# Reviewing a minibinder for an Entotheonella PqqD family protein

The target was a PqqD family protein from Entotheonella, possibly a single domain of it: MATSETIDLETVVRRSEQILWSSAGEDLVALHLEKGVYYGLDAMGAQVWEILDGEMTVKELCGRLLQHYDVEAAICETDTLAFIEPCVRMGLIDVVDPQDS

The starting design was an 85-residue minibinder: MKKKVKSKVKSFEYFAVDFDYAEKVVQEARESGDFEEGVRKIAESAGASEEETINLIRRFLLGFLEEEGAIQEISREYLEKRKKQ

The predicted pose of the binder on its target:
């Protein structure tokens, strides 16, 4: 079923292992090995990608972003969720969920 | 540093496009010299309509036209892995 696409602050995420990526100036370019899809991310998305160097909750990811940006935590959480959801949908980021095998 | 909180912060800009299609569009742009048509085709394929997203696509297409760079590096690695499959 496709009902588990909803992401919240407690969701654990990681970079997909199927992604090749490289910095392109301030942007990031990526390529999904299985899907054969290019992705382009702007500087803000590239920063999130670089921070996400392991498994972490969305809440923890936001906490690390707050070290780089002077913004309210609630706003950071909202913006991070709004970015992570499409990343999961497109296959850039995986949800770590042992029960959803 | 201090930033005023706004009611809605602009979302991250991103797009996705099929590898083989992007390569085709780049080749067509090289042959015709019509760079803006290449941008339009990729934007249409990605479902992109916001100006900031289209500008990101433009930067991507310019990167494709370079002799060497990030795009060329990952494309080469992808093609190598695809051959081994």
């Amino acid at each position: 079923m496709a009902t588990s696409e909803t992401i919240d602050l407690e969701t654990v995420v990681r970079r997909s292992e199927q992604i090749l990526w490289s910095s392109a100036g301030e942007d990031l370019v990526a390529l999904h090995l299985e899907k054969g899809v290019y992705y382009g991310l702007d500087a803000m998305g590239a920063q999130v990608w670089e921070i996400l160097d392991g498994e972490m909750t969305v809440k923890e990811l936001c906490g690390r972003l707050l070290q780089h940006y002077d913004v309210e935590a609630a706003i950071c959480e909202t913006d991070t969720l709004a970015f992570i959801e499409p990343c999961v949908r497109m296959g850039l980021i995986d949800v770590v969920d042992p029960q959803d095998s | 540093m201090k930033k005023k909180v706004k009611s809605k912060v602009k979302s991250f800009e991103y797009f996705a496009v099929d590898f083989d299609y992007a390569e085709k569009v780049v080749q067509e742009a090289r042959e015709s010299g019509d760079f803006e048509e290449g941008v339009r085709k990729i934007a249409e394929s990605a479902g992109a309509s916001e100006e900031e997203t289209i500008n990101l696509i433009r930067r991507f297409l310019l990167g494709f036209l370079e002799e060497e760079g990030a795009i060329q590096e990952i494309s080469r690695e992808y093609l190598e892995k695809r051959k081994k499959q």

The site centred on a target strand, which the binder's Phe15 and Val17 joined through backbone hydrogen bonds to the target's Gly40 and Tyr38. On one side, binder Phe12 and Tyr14 lay against target helices bearing Met44, Phe83 and Met90. On the other, the binder's helices covered the target's sheet around Leu20, Val29, Leu31 and Tyr38.

All structures and binding effects here were computed, and none was measured. Each candidate was built from the current lead, the best design up to that point, and compared with it.

## K81Y

Once K81Y was introduced, the binder became a tighter one by prediction. Position 81, in the binder's fourth helix, rested against the target's Leu33 both before and after, while binder Glu77 drew back from target Leu20. An aromatic ring probably covered the leucine better than a flexible, charged lysine had. This candidate became the current lead.

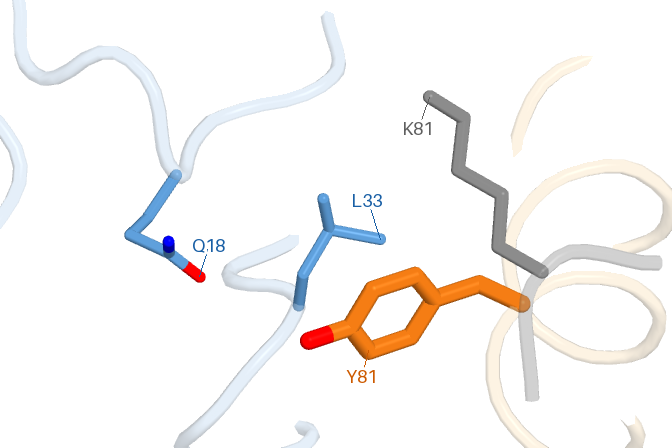
K81Y beside target Gln18 and Leu33, with the old side chain gray, the new one orange and target residues blue. Throughout, dashed lines are the polar contacts of just the one model drawn; the description keeps to bonds found in a majority of the models.

## F60Y

The sequence containing F60Y was predicted to bind with about the same tightness. In the binder's third helix, Phe60 had touched the target's Val29 and Tyr38. Tyrosine kept only Val29, and its hydroxyl found no hydrogen-bond partner on the target. The current lead stayed.

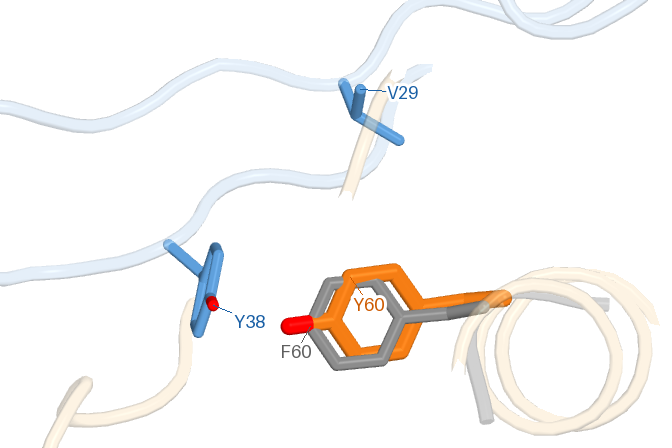
F60Y with target Val29 and Tyr38.

## K4R

For K4R, the model expected binding to hold. Lys4, in the binder's N-terminal tail, had only grazed the target's Asp70, and arginine grazed target Glu72 instead. Neither formed a salt bridge, so exchanging these positive side chains plausibly mattered little. It was not adopted.

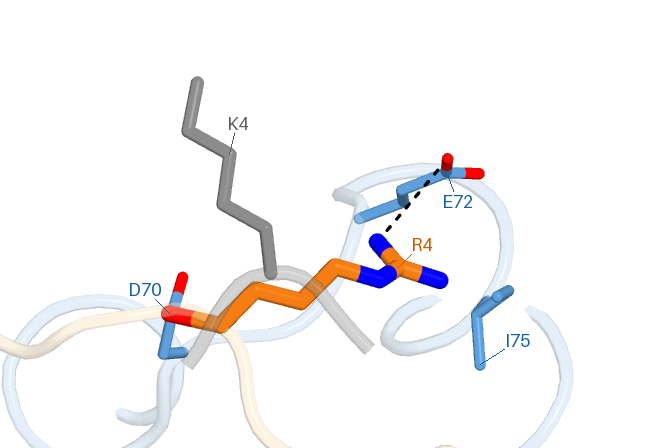
K4R near target Asp70, Glu72 and Ile75.

## F19H

With F19H introduced, predicted binding became neither tighter nor weaker. In the binder's first helix, histidine retained Phe19's contacts with target Leu31 and Tyr38 and its backbone hydrogen bond to target Gly36, though it no longer lay against that glycine. Binder Ser75 lost its hydrogen bond to target Tyr38, and binder Glu77 returned to target Leu20. A smaller, more polar ring seemed adequate, but the lead kept phenylalanine.

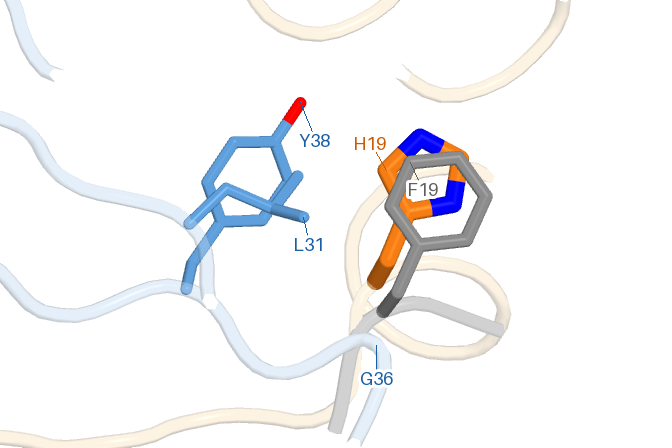
F19H with target Leu31, Gly36 and Tyr38.

## A16K, I71F, E73I and E77Y

The sequence containing A16K, I71F, E73I and E77Y bound more loosely in the model. On the binder's strand, Ala16 had touched target Tyr39, whereas lysine also reached target Val37 and Met90, placing a charge among largely nonpolar side chains.

In the binder's fourth helix, Phe71 kept target Val29 but lost Tyr38, Ile73 had no lasting contact, and Tyr77 settled against target Leu20. Binder Ser75 also lost its bond to target Tyr38. The lysine was a plausible liability, but this candidate could not separate the causes and was dropped.

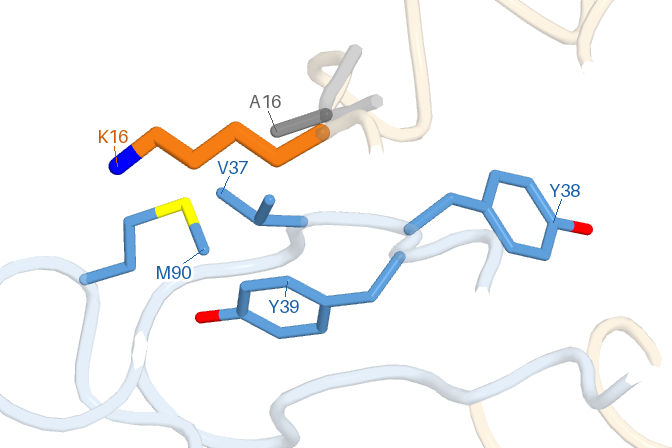
A16K with target Val37, Tyr38, Tyr39 and Met90.

## Y14Q, R59K, F64L and I74L

For Y14Q, R59K, F64L and I74L together, the model expected binding to fall steeply. It could not place the binder reliably, so the new contacts were unknown.

In the current lead, binder Tyr14 covered target Pro86 and Met90, binder Arg59 formed a salt bridge with target Asp27, binder Phe64 met target Tyr38, and binder Ile74 lay over the target's sheet. Removing aromatic rings on both sides of the interface may have been costly, though no single substitution could be blamed. None was kept.

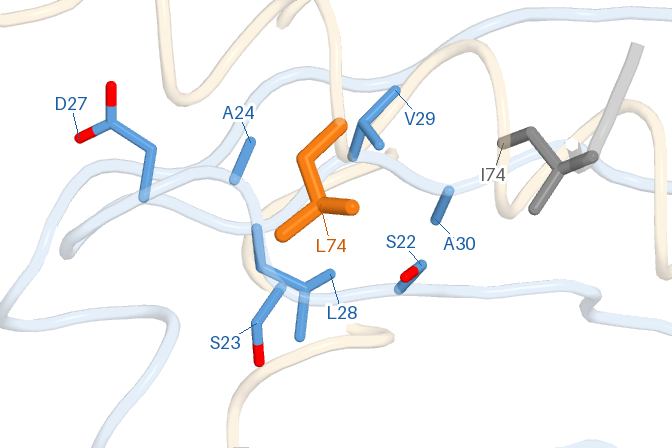
I74L, laid onto the earlier design's pose, near target Ser22, Ala24, Asp27, Val29 and Ala30.

## E13D, E23M, F60W and I71L

Once E13D, E23M, F60W and I71L were introduced, the binder was predicted to be weaker. Binder Asp13, in the loop before the strand, preserved the backbone bonds to target Asp42 but brought a like charge close to it. Binder Met23 still touched target Tyr38 but could not replace the glutamate's hydrogen bond.

Binder Trp60 lost target Val29, while binder Leu71 kept the isoleucine's partners. Charge repulsion and the missing hydrogen bond were both reasonable suspects, and the lead stood.

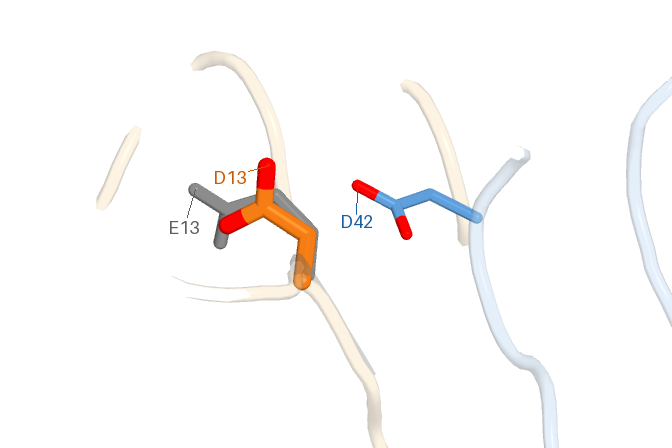
E13D beside target Asp42.

## F60V

The sequence containing F60V bound with essentially unchanged computed tightness. Like tyrosine earlier, valine kept target Val29 and gave up target Tyr38, and binder Ile74 also slipped off target Ala30. Position 60 evidently did not need a ring, perhaps because other binder residues also covered Tyr38. Phe60 remained in the lead.

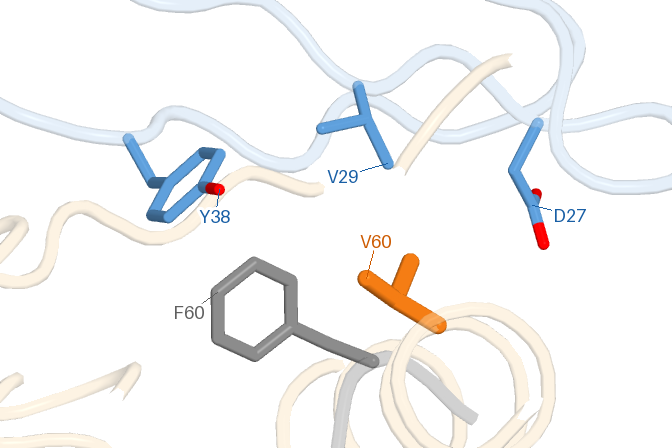
F60V with target Asp27, Val29 and Tyr38.

## I74V

For I74V, the model expected binding to stay level. Binder Ile74 had lain over the target's Leu20, Trp21, Val29 and Ala30. The shorter valine kept Leu20 and Trp21 and exchanged the others for Leu31. Binder Ala70 moved onto target Val29 and binder Glu77 onto target Leu20, which may have compensated. The substitution was not carried forward.

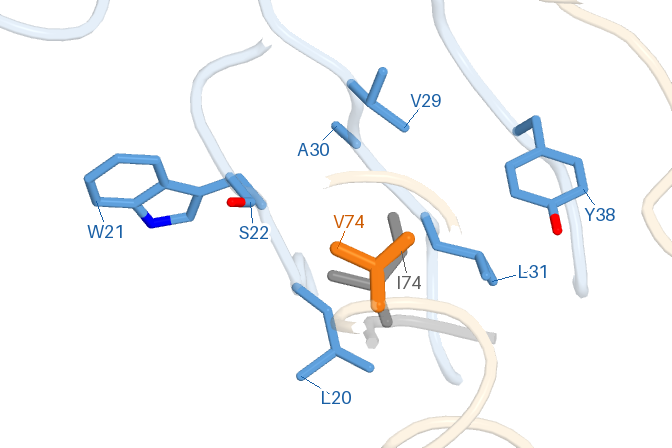
I74V over target Leu20, Trp21, Val29, Ala30 and Leu31.

## A16K

Once A16K was introduced alone, the binder became much weaker by prediction. The lysine retained alanine's contact with target Tyr39 and added target Val37, and binder Glu77 gained target Leu20. More contact therefore did not mean a better interface.

A likely explanation was that a long, charged side chain fitted poorly beside the paired strands, shedding water without gaining a salt bridge. The contacts did not explain why the earlier combination containing A16K had suffered less. Ala16 stayed.

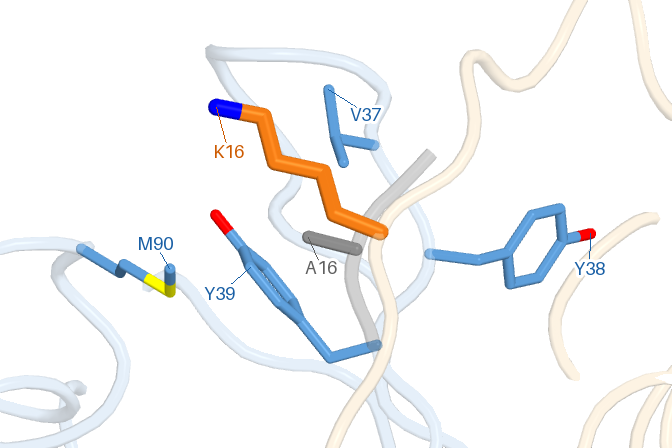
A16K among target Val37, Tyr38, Tyr39 and Met90.

## F64Y, I74F, E77D and Y81F

The sequence containing F64Y, I74F, E77D and Y81F was predicted to bind more loosely. Binder Tyr64 and Phe81 kept their respective target partners, Tyr38 and Leu33, and binder Asp77 leaned on target Leu20.

Binder Phe74 left target Ala30 and spread to Ser22, Leu31 and Tyr38, while binder Glu23 lost its hydrogen bond to that tyrosine. The larger ring may have crowded the sheet, although its effect was not isolated. The lead was unchanged.

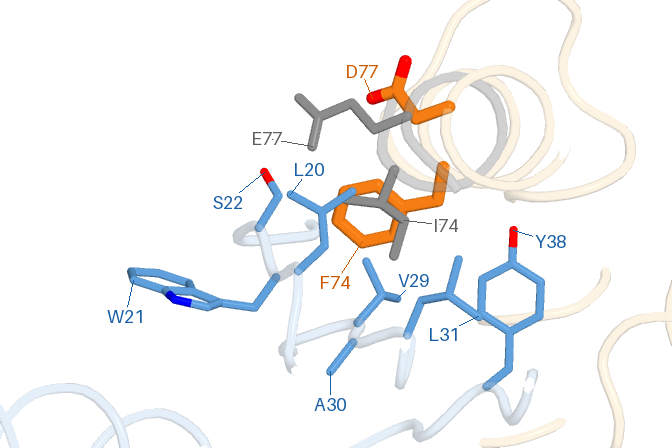
I74F and E77D near target Leu20, Trp21, Val29, Leu31 and Tyr38.

## S7A, K10L, E13H and I74L

For S7A, K10L, E13H and I74L together, the model expected binding to rise, and this candidate became the current lead.

The binder's tail now lay along the target. Where Lys10 had only skimmed target Asp79, Leu10 nestled among target Met44, Tyr69, Val71 and Cys76, with a backbone hydrogen bond to Asp79. Binder Ala7 formed a backbone bond with target Asp70, where serine had made no lasting contact. Binder Lys4 bonded to the backbone of target Leu66 and touched Gln67 and His68.

Binder His13 removed a negative charge beside target Asp42 and added a hydrogen bond to it. Binder Leu74 added target Ser22, while binder Ser75 lost its bond to target Tyr38. A hydrophobic anchor for the tail was an attractive explanation, but the credit belonged to the group. I74L had also been in the steeply weakened combination, so it was not harmful in every setting.

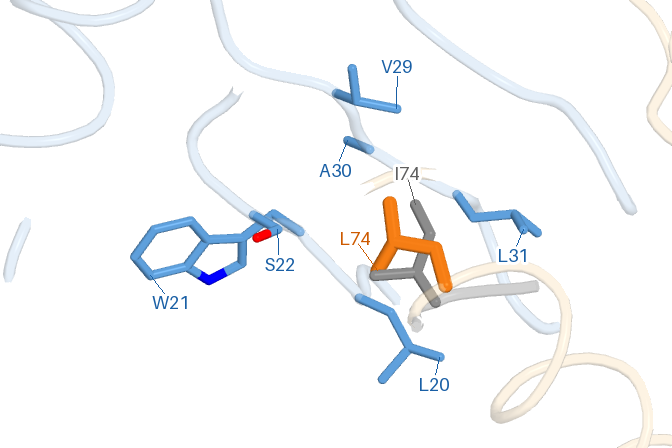
I74L over target Leu20, Trp21, Ser22, Val29, Ala30 and Leu31.

## K8D, V9F, L56S and E77R

With K8D, V9F, L56S and E77R introduced, modelled binding was neither stronger nor weaker. In the binder's tail, position 8 remained peripheral, and Phe9 only brushed target Ile75, against which valine had rested. In its helices, Ser56 gave up the leucine's close contact with target Asp27 and Leu41, while Arg77 gained target Leu20. These positions were either tolerant or offset one another, and the lead stayed.

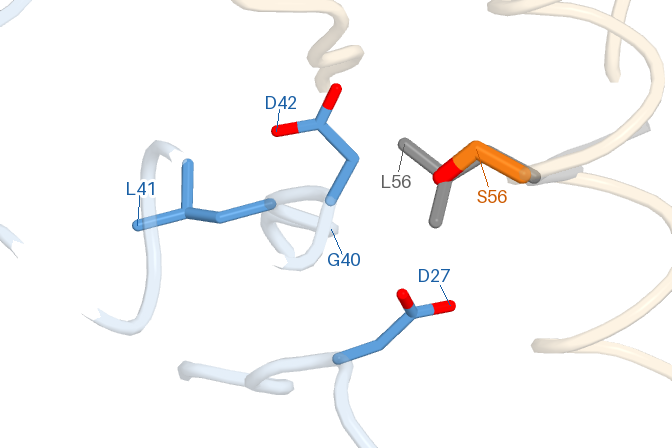
L56S near target Asp27, Gly40, Leu41 and Asp42.

## A70E

The sequence containing A70E bound about as tightly in the model. At this spot in the binder's fourth helix, both alanine and glutamate merely skimmed the target's Ser22 and Ser23, though binder Glu77 gained target Leu20. The new charge could probably stay in water at the rim. It was not adopted.

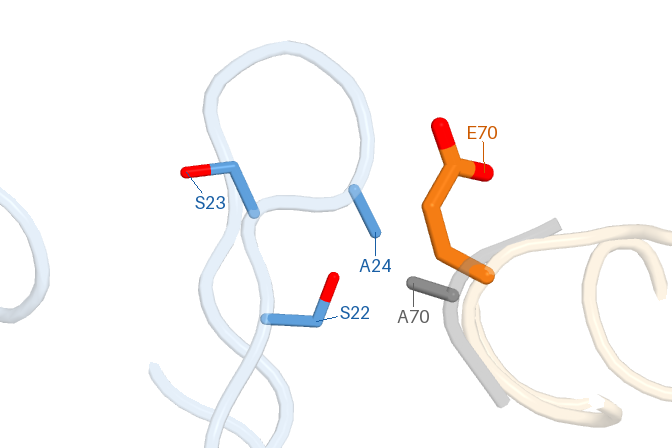
A70E beside target Ser22, Ser23 and Ala24.

## K3I

For K3I, the model expected binding to hold. Binder Lys3 had no persistent target partner, and isoleucine only grazed target His68. Binder His13 lost a hydrogen bond to target Asp42 without evident cost. The tip of the tail seemed too exposed to reward a hydrophobic side chain, and Lys3 stayed.

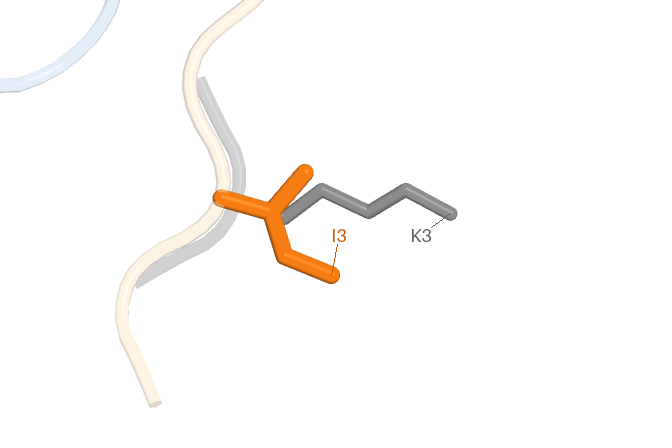
K3I, with no target residue close enough to be drawn.

## K6A, F12M, F64V and L74W

Once K6A, F12M, F64V and L74W were introduced, the binder became weaker by prediction. Binder position 6 remained marginal, and binder Met12 kept the phenylalanine's target partners, Met44, Gly45, Val48 and Phe83. Binder Trp74 left target Trp21 and reached Leu31 and Tyr38.

Binder Val64 and Ile71 both lost target Tyr38, although binder Ser75 regained its bond there, and binder Tyr14 lost target Leu41. As with Phe74, a bulky ring accompanied rearrangement around the target's Tyr38, but the smaller residues at 12 and 64 could also have contributed. The candidate was set aside.

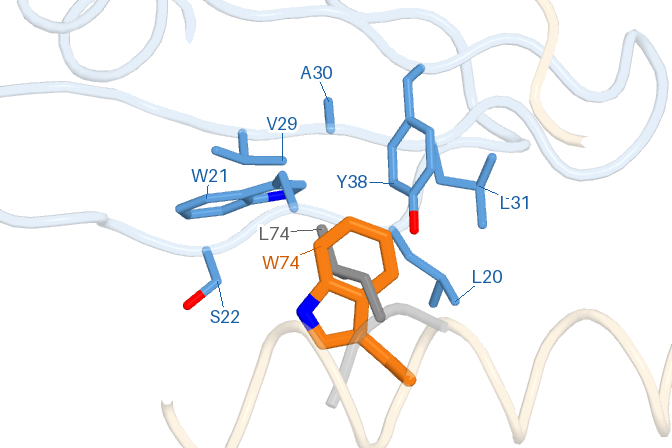
L74W with target Leu20, Trp21, Val29, Leu31 and Tyr38.

## V5A

The sequence containing V5A was predicted to bind with little change in tightness. Alanine preserved binder Val5's backbone hydrogen bonds to target His68 and Asp70, along with its contact with target Tyr69. This part of the tail apparently relied mainly on its backbone. The lead kept valine.

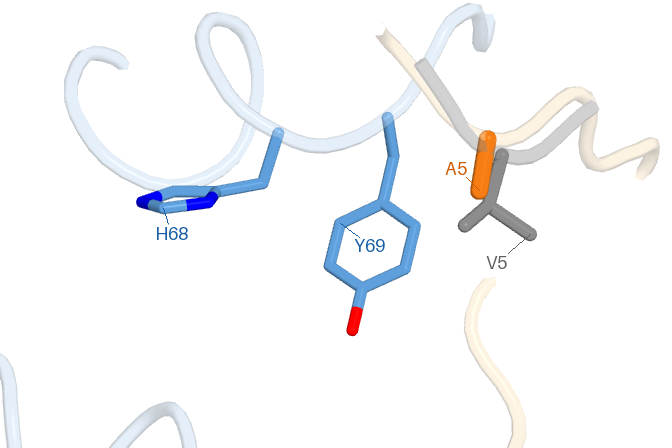
V5A beside target His68 and Tyr69.

## K4R revisited

For K4R in the current lead, the model again expected binding to hold. Arginine kept binder Lys4's hydrogen bond to the backbone of target Leu66 and its contacts from Gln67 to Asp70, and added a salt bridge with Asp70. Exposed salt bridges compete with water and often contribute little, which may explain the result. Lys4 remained.

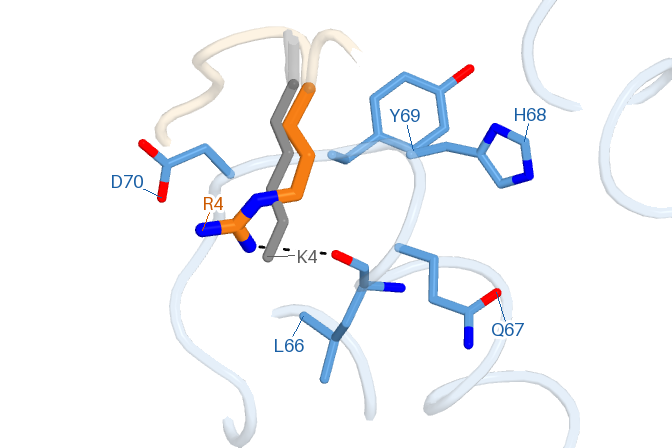
K4R alongside target Leu66, Gln67, His68, Tyr69 and Asp70.

## V9I, H13T, E23Q and I71M

Once V9I, H13T, E23Q and I71M were introduced, predicted binding was neither tighter nor weaker. Each kept its predecessor's target partners: Ile9 touched Ile75, Thr13 bonded to Asp42, Gln23 bonded to Tyr38, and Met71 met Val29 and Tyr38.

Binder Val17 and Ser75 gained interactions with target Tyr38, while binder Phe60 lost target Val29. Preserving each position's chemical role seemed enough to maintain the interface, and the lead stood.

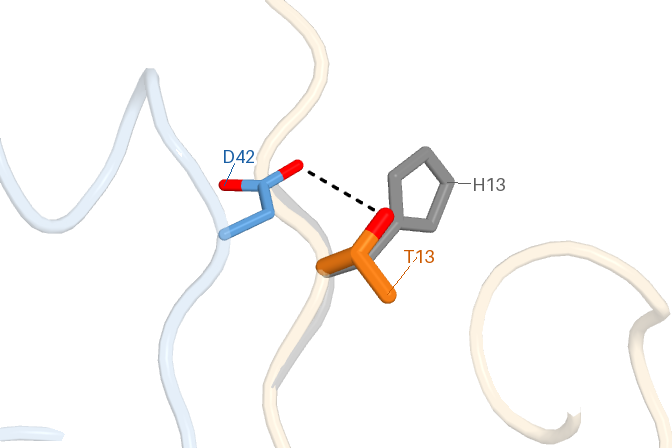
H13T beside target Asp42.

## The final design

The best design carried S7A, K10L, E13H, I74L and K81Y. It was predicted to bind better than the start, with a confidently modelled interface in which binder Tyr81 also hydrogen-bonded to target Glu34.

Its sequence was: MKKKVKAKVLSFHYFAVDFDYAEKVVQEARESGDFEEGVRKIAESAGASEEETINLIRRFLLGFLEEEGAIQELSREYLEYRKKQ

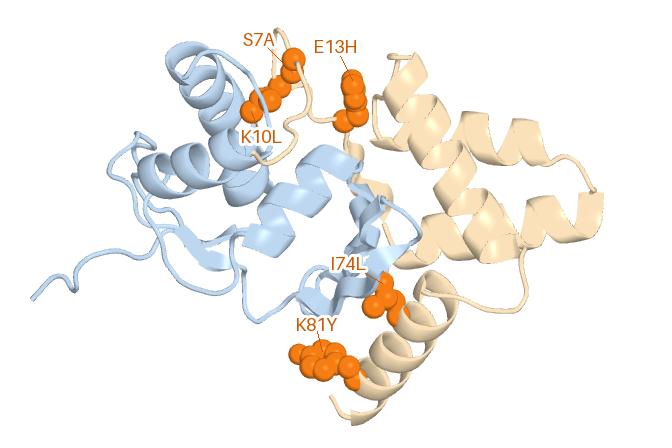
The whole final complex, with the target pale blue, the binder pale orange and side chains that differ from the start as orange spheres.

## What this target wants from a binder

The predictions favored a backbone paired with the target's Gly36 to Asp42, flanked by hydrophobic side chains. Binder Phe12 and Tyr14 covered the target's helices, and Arg59 paired with target Asp27, though none was tested alone. Alanine suited binder position 16, where lysine was the clearest thing to avoid.

The predictions also favored tyrosine over lysine at binder position 81, against target Leu33. As a group, they favored Ala7, Leu10, His13 and Leu74, with the tail secured along target Leu66 to Asp79. A neutral hydrogen-bonding residue appeared to suit position 13, facing target Asp42, while aspartate there occurred only in a weaker combination.

Over the target's sheet, the modelled preference was for a moderate aliphatic side chain at binder position 74, an aromatic at 64 and a hydrogen-bonding partner for target Tyr38 at 23. Large rings at 74 and smaller residues at 64 appeared only in weaker candidates, always with other substitutions. Binder positions 3, 4, 5, 19, 60 and 70 tolerated a range of single substitutions, and an added contact alone was no assurance of tighter predicted binding.